# Substitutions in a minibinder against a DUF3888 protein

The target is a DUF3888 domain-containing protein from Bacillaceae.

Target sequence: MKKLLVLLMGFMIFSNGHYTYAKTKTKAERVDGYFTTEDILFSIFEPKLNKIVHDQYGKEMIVNPMKVEDVAIMQKQTGKDSYNGWYEVKLSILVGEPDGDTFTDTVILEVDAPNIGGTAPRLKSEKVNGLEIKLVKYFKGS

Starting binder sequence: MTKEQKVYRKMRALRYAYRYLMDAVDANTPPGSPLAKALKKGIVEIFKAIFKPIAKELAEALQ

Predicted complex (target, then binder):
């Protein structure tokens, strides 16, 4: 079991070591590599997530978001046919001290946006003009 | 590529490997089984160990 896991991780790490970054002219160009929709999401979260982690540890830490464990849609009625909606997102993250230990932490974020659910406006918020990200709960690991 | 860009690629690669391995455990073991728990614990410890030098490398690149 452990031998298989080590081999799989070694293979994945080795396989991801092959990429080329093209020499830049003044024009925009495609960066070689594999990227996911979660990478986009984590890029959006990064500034707030770094601040949240800093506040939890009292110093700058290196953060690597690893996995979205769960996404929920939350709602609260605000009128007869009016609802505010938002996402709750549960993340697993790796947190590292620059010259010290590493931790696997869990973070629950509230993510609010103009149109929750990605469809017709069934969950609206007139108070949201852009993207808002807030800490709901932080679980320090070991 | 800059040193920083190289380290961020390592961090993404670690993320993808973590996701793949955890998803593979979920797909191939009964939920909450002793085997699933043992595999996930082992995955977490290995990834913490791999991440430690990457975290140091990124901190140095950002200075």
């Amino acid at each position: 079991m452990k031998k298989l896991l080590v081999l799989l991780m070694g293979f994945m790490i080795f396989s991801n070591g092959h990429y080329t970054y093209a020499k830049t002219k003044t024009k925009a160009e495609r960066v070689d590599g594999y990227f996911t929709t979660e990478d986009i999401l984590f890029s959006i979260f990064e500034p707030k997530l770094n601040k949240i982690v800093h506040d939890q540890y009292g110093k700058e830490m290196i953060v690597n978001p690893m996995k979205v464990e769960d996404v929920a849609i939350m709602q609260k009625q605000t009128g007869k046919d009016s609802y505010n909606g938002w996402y709750e997102v549960k993340l697993s993250i790796l947190v590292g001290e620059p010259d010290g230990d590493t931790f696997t932490d869990t973070v629950i974020l509230e993510v609010d946006a103009p149109n929750i659910g990605g469809t017709a406006p069934r969950l609206k918020s007139e108070k949201v003009n852009g993207l808002e990200i807030k800490l709901v709960k932080y679980f320090k690991g070991s | 590529m800059t040193k920083e860009q190289k380290v961020y690629r390592k961090m993404r690669a670690l993320r993808y490997a973590y996701r793949y391995l955890m998803d593979a455990v979920d797909a191939n073991t009964p939920p909450g089984s002793p085997l699933a728990k043992a595999l996930k614990k082992g995955i977490v410890e290995i990834f913490k160990a791999i991440f430690k030098p990457i975290a140091k490398e990124l901190a140095e690149a950002l200075q």

All structures and binding effects described here are computed predictions, not measurements.

## R15D/K52Y

Problem: How does the starting binder respond to R15D/K52Y, a charge reversal in helix 1 and a new aromatic ring in helix 2?

Solution: Predicted affinity is lower, and the mutant cannot be placed reliably on the target. The binder's Arg15 originally forms a salt bridge with target Asp39 and hydrogen-bonds to Asn64 and the Pro65 backbone, while its Lys52 touches target Thr102. Aspartate would probably repel Asp39, though either substitution may contribute. The starting design remains the current lead.

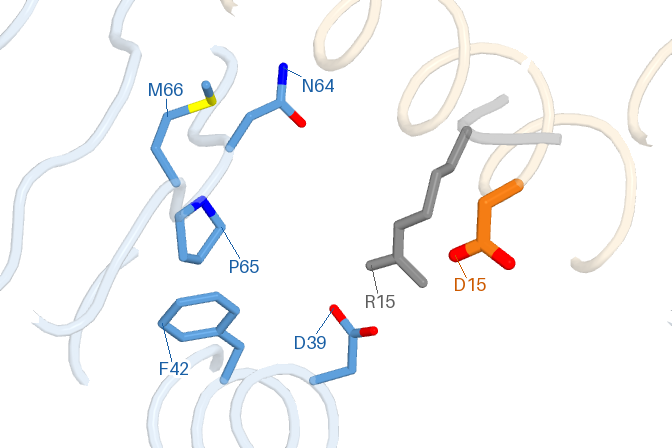
R15D with the old side chain in gray, the new one in orange, and target Asp39, Phe42, Asn64, Pro65 and Met66 in blue. Each close-up shows one of several predicted models, with close polar atoms joined by dashes; the discussion ignores those that don't recur across predictions.

## R9V/F51K

Problem: What happens when R9V/F51K removes a positive charge from helix 1 and adds one to helix 2?

Solution: This mutant is a poorer predicted binder, with an uncertain pose. Binder Arg9 only grazes the target, but Phe51 nestles against target Ile62, Asn64, Leu94, Val95 and Thr102. A charge on that largely nonpolar patch is the likelier cause.

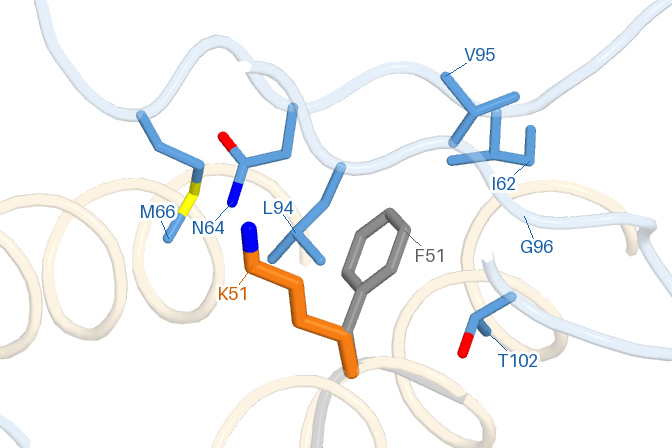
F51K, overlaid on the earlier pose, with target Ile62, Asn64, Leu94, Val95 and Thr102.

## R12Y/Y18F

Problem: R12Y/Y18F adds a ring and removes a hydroxyl elsewhere in helix 1. What follows?

Solution: The pair is predicted to be damaging. In the current lead, Arg12 lies against target Phe35, and Tyr18 against target Met66 and Lys67. These contacts do not explain the loss, and the mutant has no dependable pose to compare.

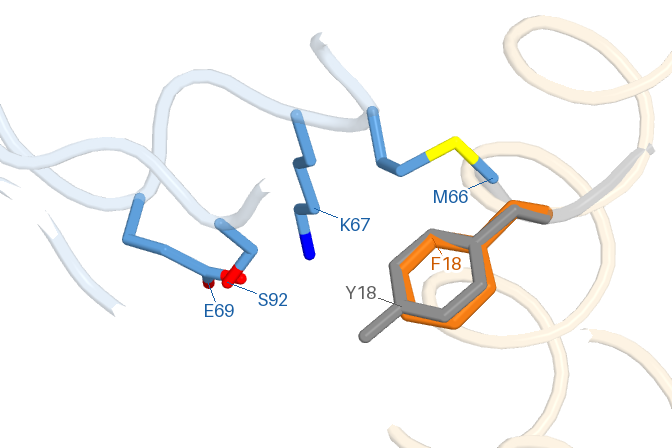
Y18F, superimposed on the earlier pose, near target Met66, Lys67, Glu69 and Ser92.

## Y18L/F51I

Problem: What does Y18L/F51I do by replacing a ring on each helix with a branched side chain?

Solution: A weaker binder is expected, and its placement is unresolved. Both new residues are hydrophobic, but they may be too small to cover target Met66 and the patch around Leu94 as the rings do.

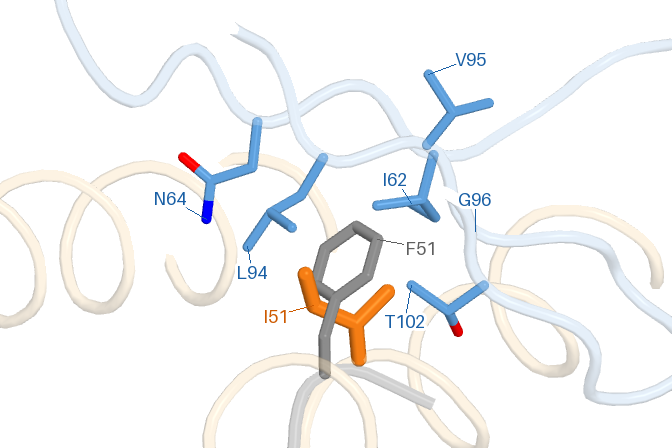
F51I among target Ile62, Asn64, Leu94, Val95 and Thr102.

## L21V/K48S

Problem: L21V/K48S shortens a side chain on each helix. Does it matter?

Solution: The substitutions are predicted to be tolerated, with no real gain, so the current lead stays. Binder Leu21 has no lasting target contact, and Lys48 hydrogen-bonds to target Thr102 through its own backbone. Serine could keep that bond, although the mutant's pose is too uncertain to tell.

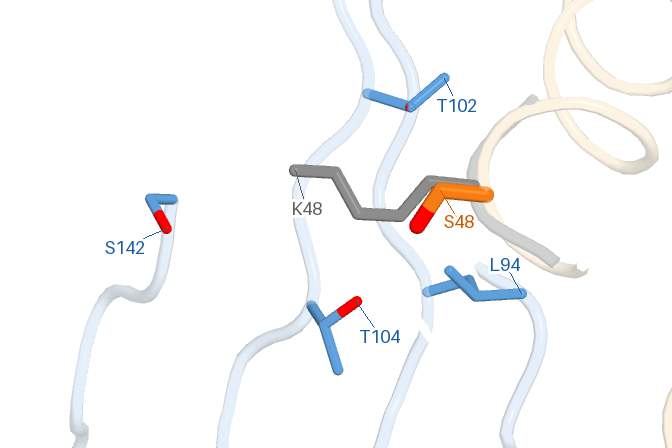
K48S, overlaid on the earlier pose, with target Leu94, Thr102, Thr104 and Ser142.

## Y18R/K52N

Problem: How does Y18R/K52N fare, with arginine in helix 1 and asparagine in helix 2?

Solution: It is a poorer predicted binder, and no trustworthy pose emerges. Binder Tyr18 normally rests on target Met66 and Lys67, so arginine may meet a like charge. Asparagine may also fall short of target Thr102, which binder Lys52 reaches.

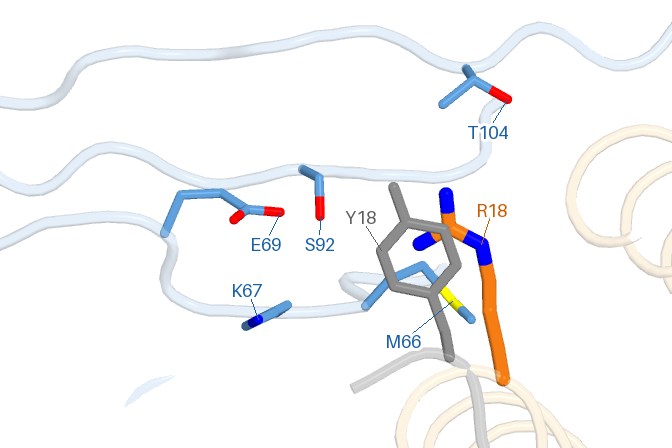
Y18R beside target Met66, Lys67, Glu69 and Ser92.

## K52L/A55W

Problem: What comes of making helix 2 more hydrophobic with K52L/A55W?

Solution: Predicted affinity drops. The binder's small Ala55 sits against target Ile62, where tryptophan may not fit. Crowding is only an inference, since the mutant's position is unclear and the residue facing target Thr102 changes too.

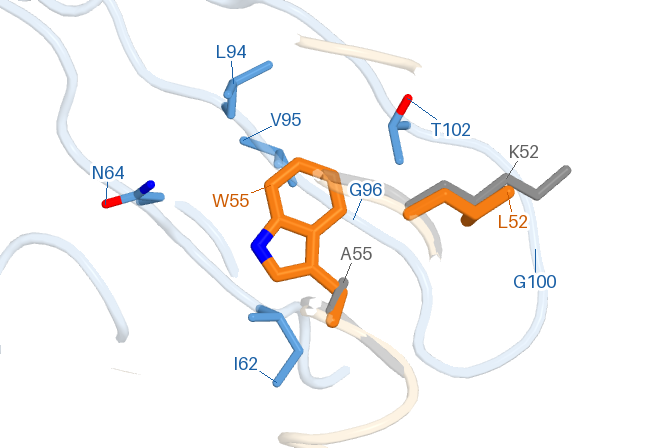
K52L/A55W, superimposed on the earlier pose, with target Ile62, Gly96, Gly100 and Thr102.

## V44R/L58M

Problem: V44R/L58M puts longer, more flexible side chains on helix 2. What is the effect?

Solution: The modelled interface improves, and this mutant becomes the current lead. Binder Arg44 still meets target Thr104, and Met58 still meets target Ile62. Nearby, binder Lys48 gains contact with target Phe103 and Thr104, and binder Ala55 with target Gly96. The helix may settle more closely, but neither substitution can be credited alone.

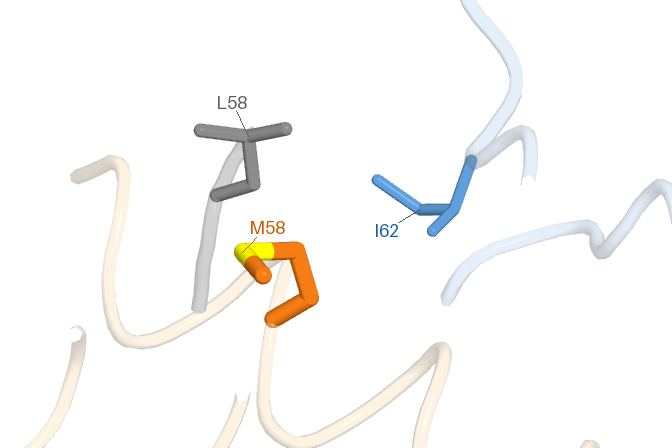
L58M next to target Ile62.

## Q5S/A59L

Problem: What does Q5S/A59L change, near opposite ends of the binder chain?

Solution: The mutant is expected to be a weaker binder. Ser5 loses the contact Gln5 makes with target Phe14, while Leu59 touches the same target residues as alanine, Ile62 and Pro98. Either the lost contact or the extra bulk could be responsible.

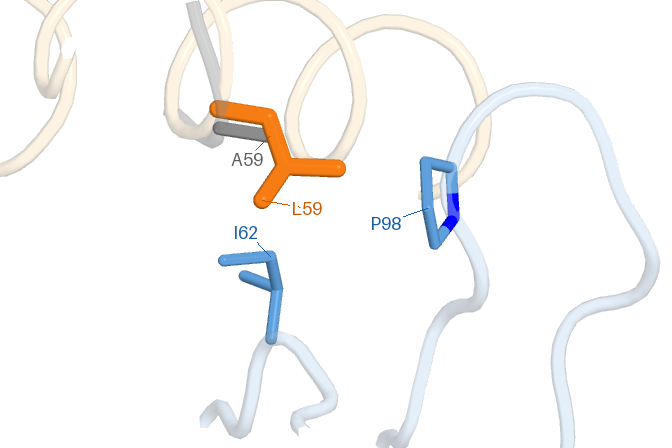
A59L beside target Ile62 and Pro98.

## Y16F/F51S

Problem: Y16F/F51S takes a hydroxyl from helix 1 and a ring from helix 2. How does it compare?

Solution: Predicted affinity is far lower, with no reliable pose. Binder Tyr16 hydrogen-bonds to target Asp39 and the Tyr34 backbone, which a phenylalanine side chain cannot do. Serine at 51 probably also leaves the target's nonpolar patch uncovered.

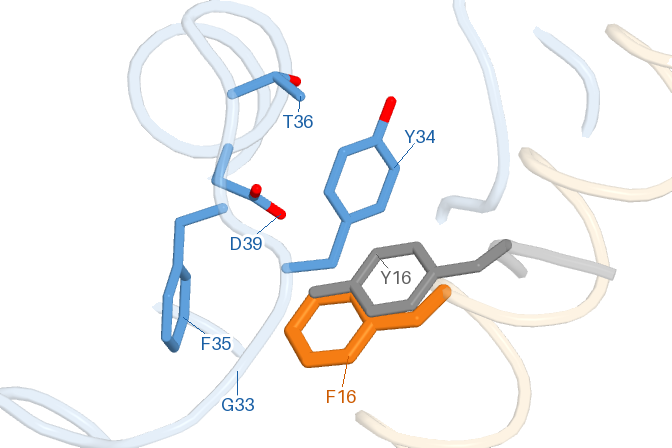
Y16F with target Tyr34, Phe35, Thr36 and Asp39.

## Y8R/Y20F

Problem: What happens when Y8R/Y20F replaces two tyrosines in helix 1?

Solution: The result is a far better predicted binder and takes over as the current lead. Binder Tyr8 lies against target Phe11, whereas Arg8 forms a salt bridge with target Glu46. Position 20 has no persistent target contact before or after, so the new charge pair is the likelier explanation, though it is not tested alone.

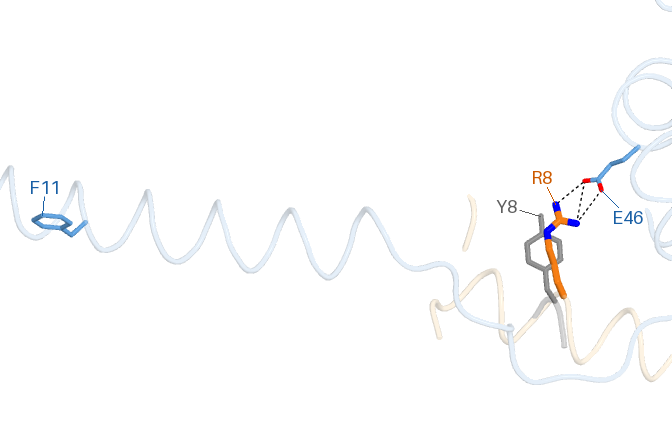
Y8R with target Phe11 and Glu46.

## R19L/A55L

Problem: R19L/A55L places a leucine on each helix. Which way does the prediction move?

Solution: The modelled interface deteriorates sharply. Binder Leu19 still touches target Lys67 but cannot keep arginine's salt bridge with Glu38, and binder Asp23 loses its bridge to Lys67. Leu55 reaches target Glu97, yet binder Lys48 loses its hydrogen bond to target Thr102, and Lys52 its contact there. Lost charge pairing and a displaced helix 2 may both contribute.

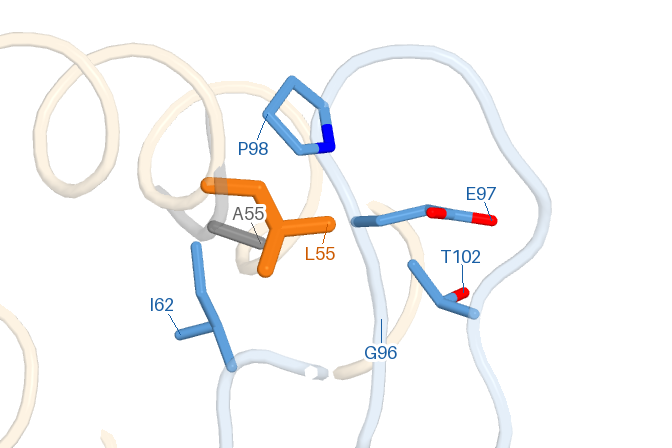
A55L near target Ile62, Gly96, Glu97 and Thr102.

## F51Y/A55L

Problem: What results from F51Y/A55L, which adds a hydroxyl and some bulk to helix 2?

Solution: A much weaker binder is expected. Tyr51 hydrogen-bonds to the target backbone at Ile62 and Asn64 but gives up packing against Ile62, Val95 and Thr102. Leu55 again reaches target Glu97, and binder Ala59 leaves target Ile62. The new bonds apparently do not repay the altered fit.

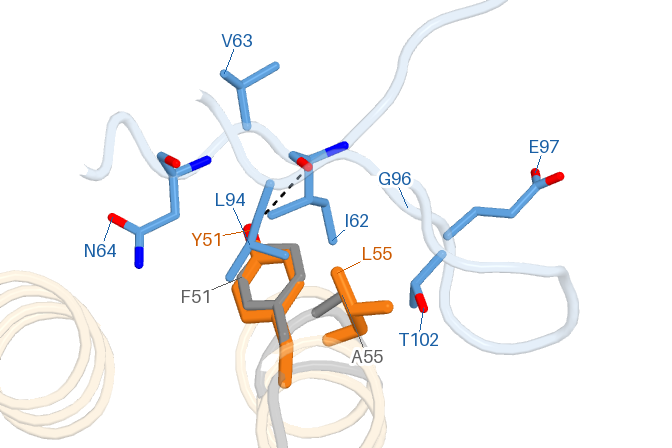
F51Y/A55L with target Ile62, Asn64, Leu94, Gly96 and Glu97.

## M11W/F51N

Problem: M11W/F51N gives helix 1 a large ring and helix 2 a small amide. What is the outcome?

Solution: It is predicted to be severely damaging. Trp11 touches target Ile62 and Asn64, but the hydrogen bond from its backbone to Asn64 is gone. Asn51 bonds to target Thr102 while losing Ile62, Asn64 and Val95, again suggesting that polar contacts substitute poorly for the phenyl ring.

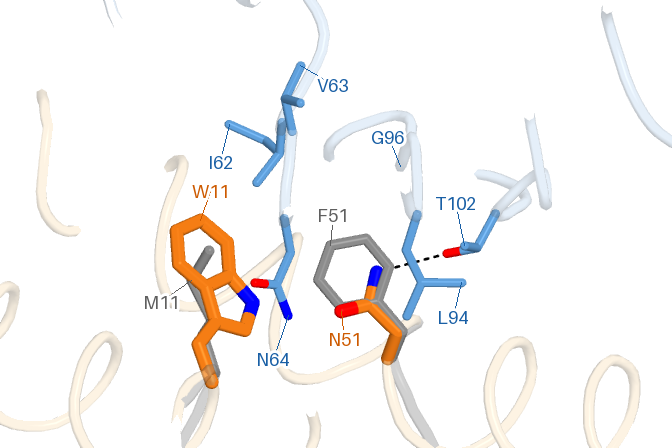
M11W/F51N, with the old binder overlaid on the new pose, near target Ile62, Asn64, Leu94 and Thr102.

## R44T/F51W

Problem: How does helix 2 respond to R44T/F51W, which shrinks one side chain and enlarges another?

Solution: Predicted affinity falls steeply. Thr44 still touches target Thr104, and Trp51 keeps phenylalanine's partners while adding target Val63. However, binder Lys48 loses its bond to target Thr102 and its contact with Phe103, and binder Ala55 leaves target Gly96. The larger ring may lift the helix, or Arg44 may be needed to seat it.

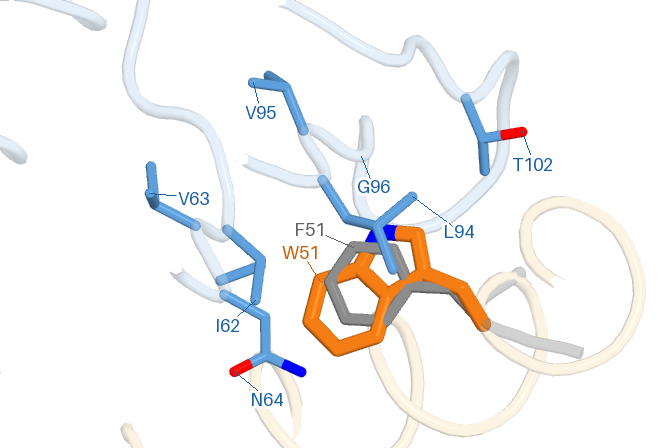
F51W among target Ile62, Val63, Asn64, Leu94 and Thr102.

## A24E/F47V

Problem: A24E/F47V adds an acid to helix 1 and removes a ring from helix 2. What follows?

Solution: Predicted affinity is higher, making this mutant the current lead. Binder Phe47 contacts target Met66, whereas Val47 contacts target Leu94, as binder Leu14 now does too. Glu24 makes no sustained target contact. Repacking around Leu94 plausibly explains the gain, although Glu24 could help indirectly.

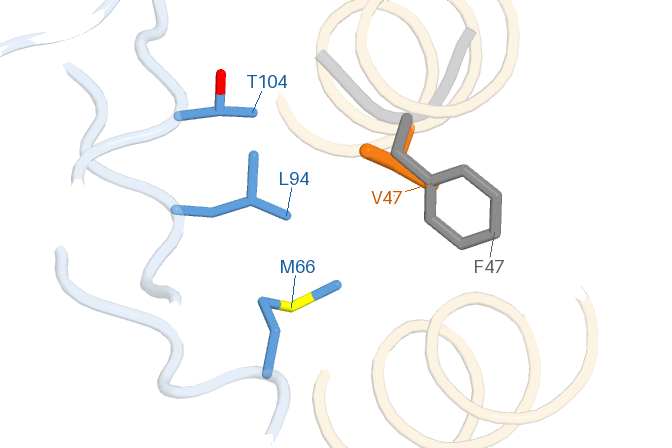
F47V with target Met66, Leu94 and Thr104.

## R15Q/Y16R

Problem: What if R15Q/Y16R moves a positive charge one position along helix 1?

Solution: The mutant is a poorer predicted binder. Arg16 takes over the salt bridge with target Asp39 and keeps the bond to the Tyr34 backbone, but loses contact with Thr36. Binder Gln15 retains the bond to the backbone of target Pro65 but not the one to Asn64. Preserving the charge pair alone seems insufficient.

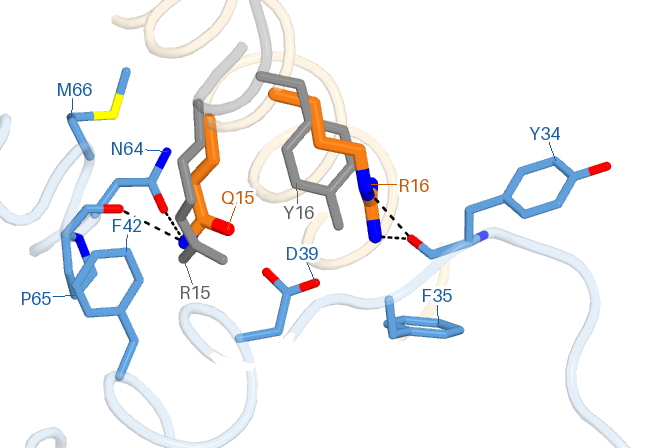
R15Q/Y16R with target Tyr34, Asp39, Phe42, Asn64 and Pro65.

## What the predictions favor

The best design of the series carries Y8R/Y20F/A24E/V44R/F47V/L58M and is a far better predicted binder than the start.

Final sequence: MTKEQKVRRKMRALRYAYRFLMDEVDANTPPGSPLAKALKKGIREIVKAIFKPIAKEMAEALQ

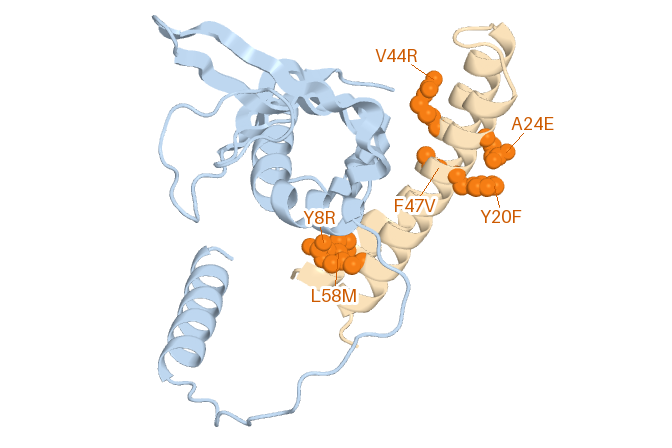
The final complex, with the target pale blue, the binder pale orange and side chains that differ from the start as orange spheres.

On helix 1, the predictions favor charges that complement the target. Arginines at binder positions 8, 15 and 19 pair with target Glu46, Asp39 and Glu38, respectively, and binder Asp23 pairs with target Lys67. They also favor keeping tyrosine at 16, for hydrogen bonds to target Tyr34 and Asp39, and at 18, to cover target Met66 and Lys67.

On helix 2, they favor a close fit against the target's strands: Phe51 on the patch around target Ile62 and Leu94, a compact valine at 47, and alanines at 55 and 59. Binder Arg44 and Met58 are favored together, and the backbone of binder Lys48 bonds to target Thr102.

The modelled results argue against removing the paired arginines, enlarging those alanines or replacing Phe51, even with another aromatic residue. Because every mutant carries two substitutions, these single-position preferences remain inferences, best supported where they recur, as at 51 and 55.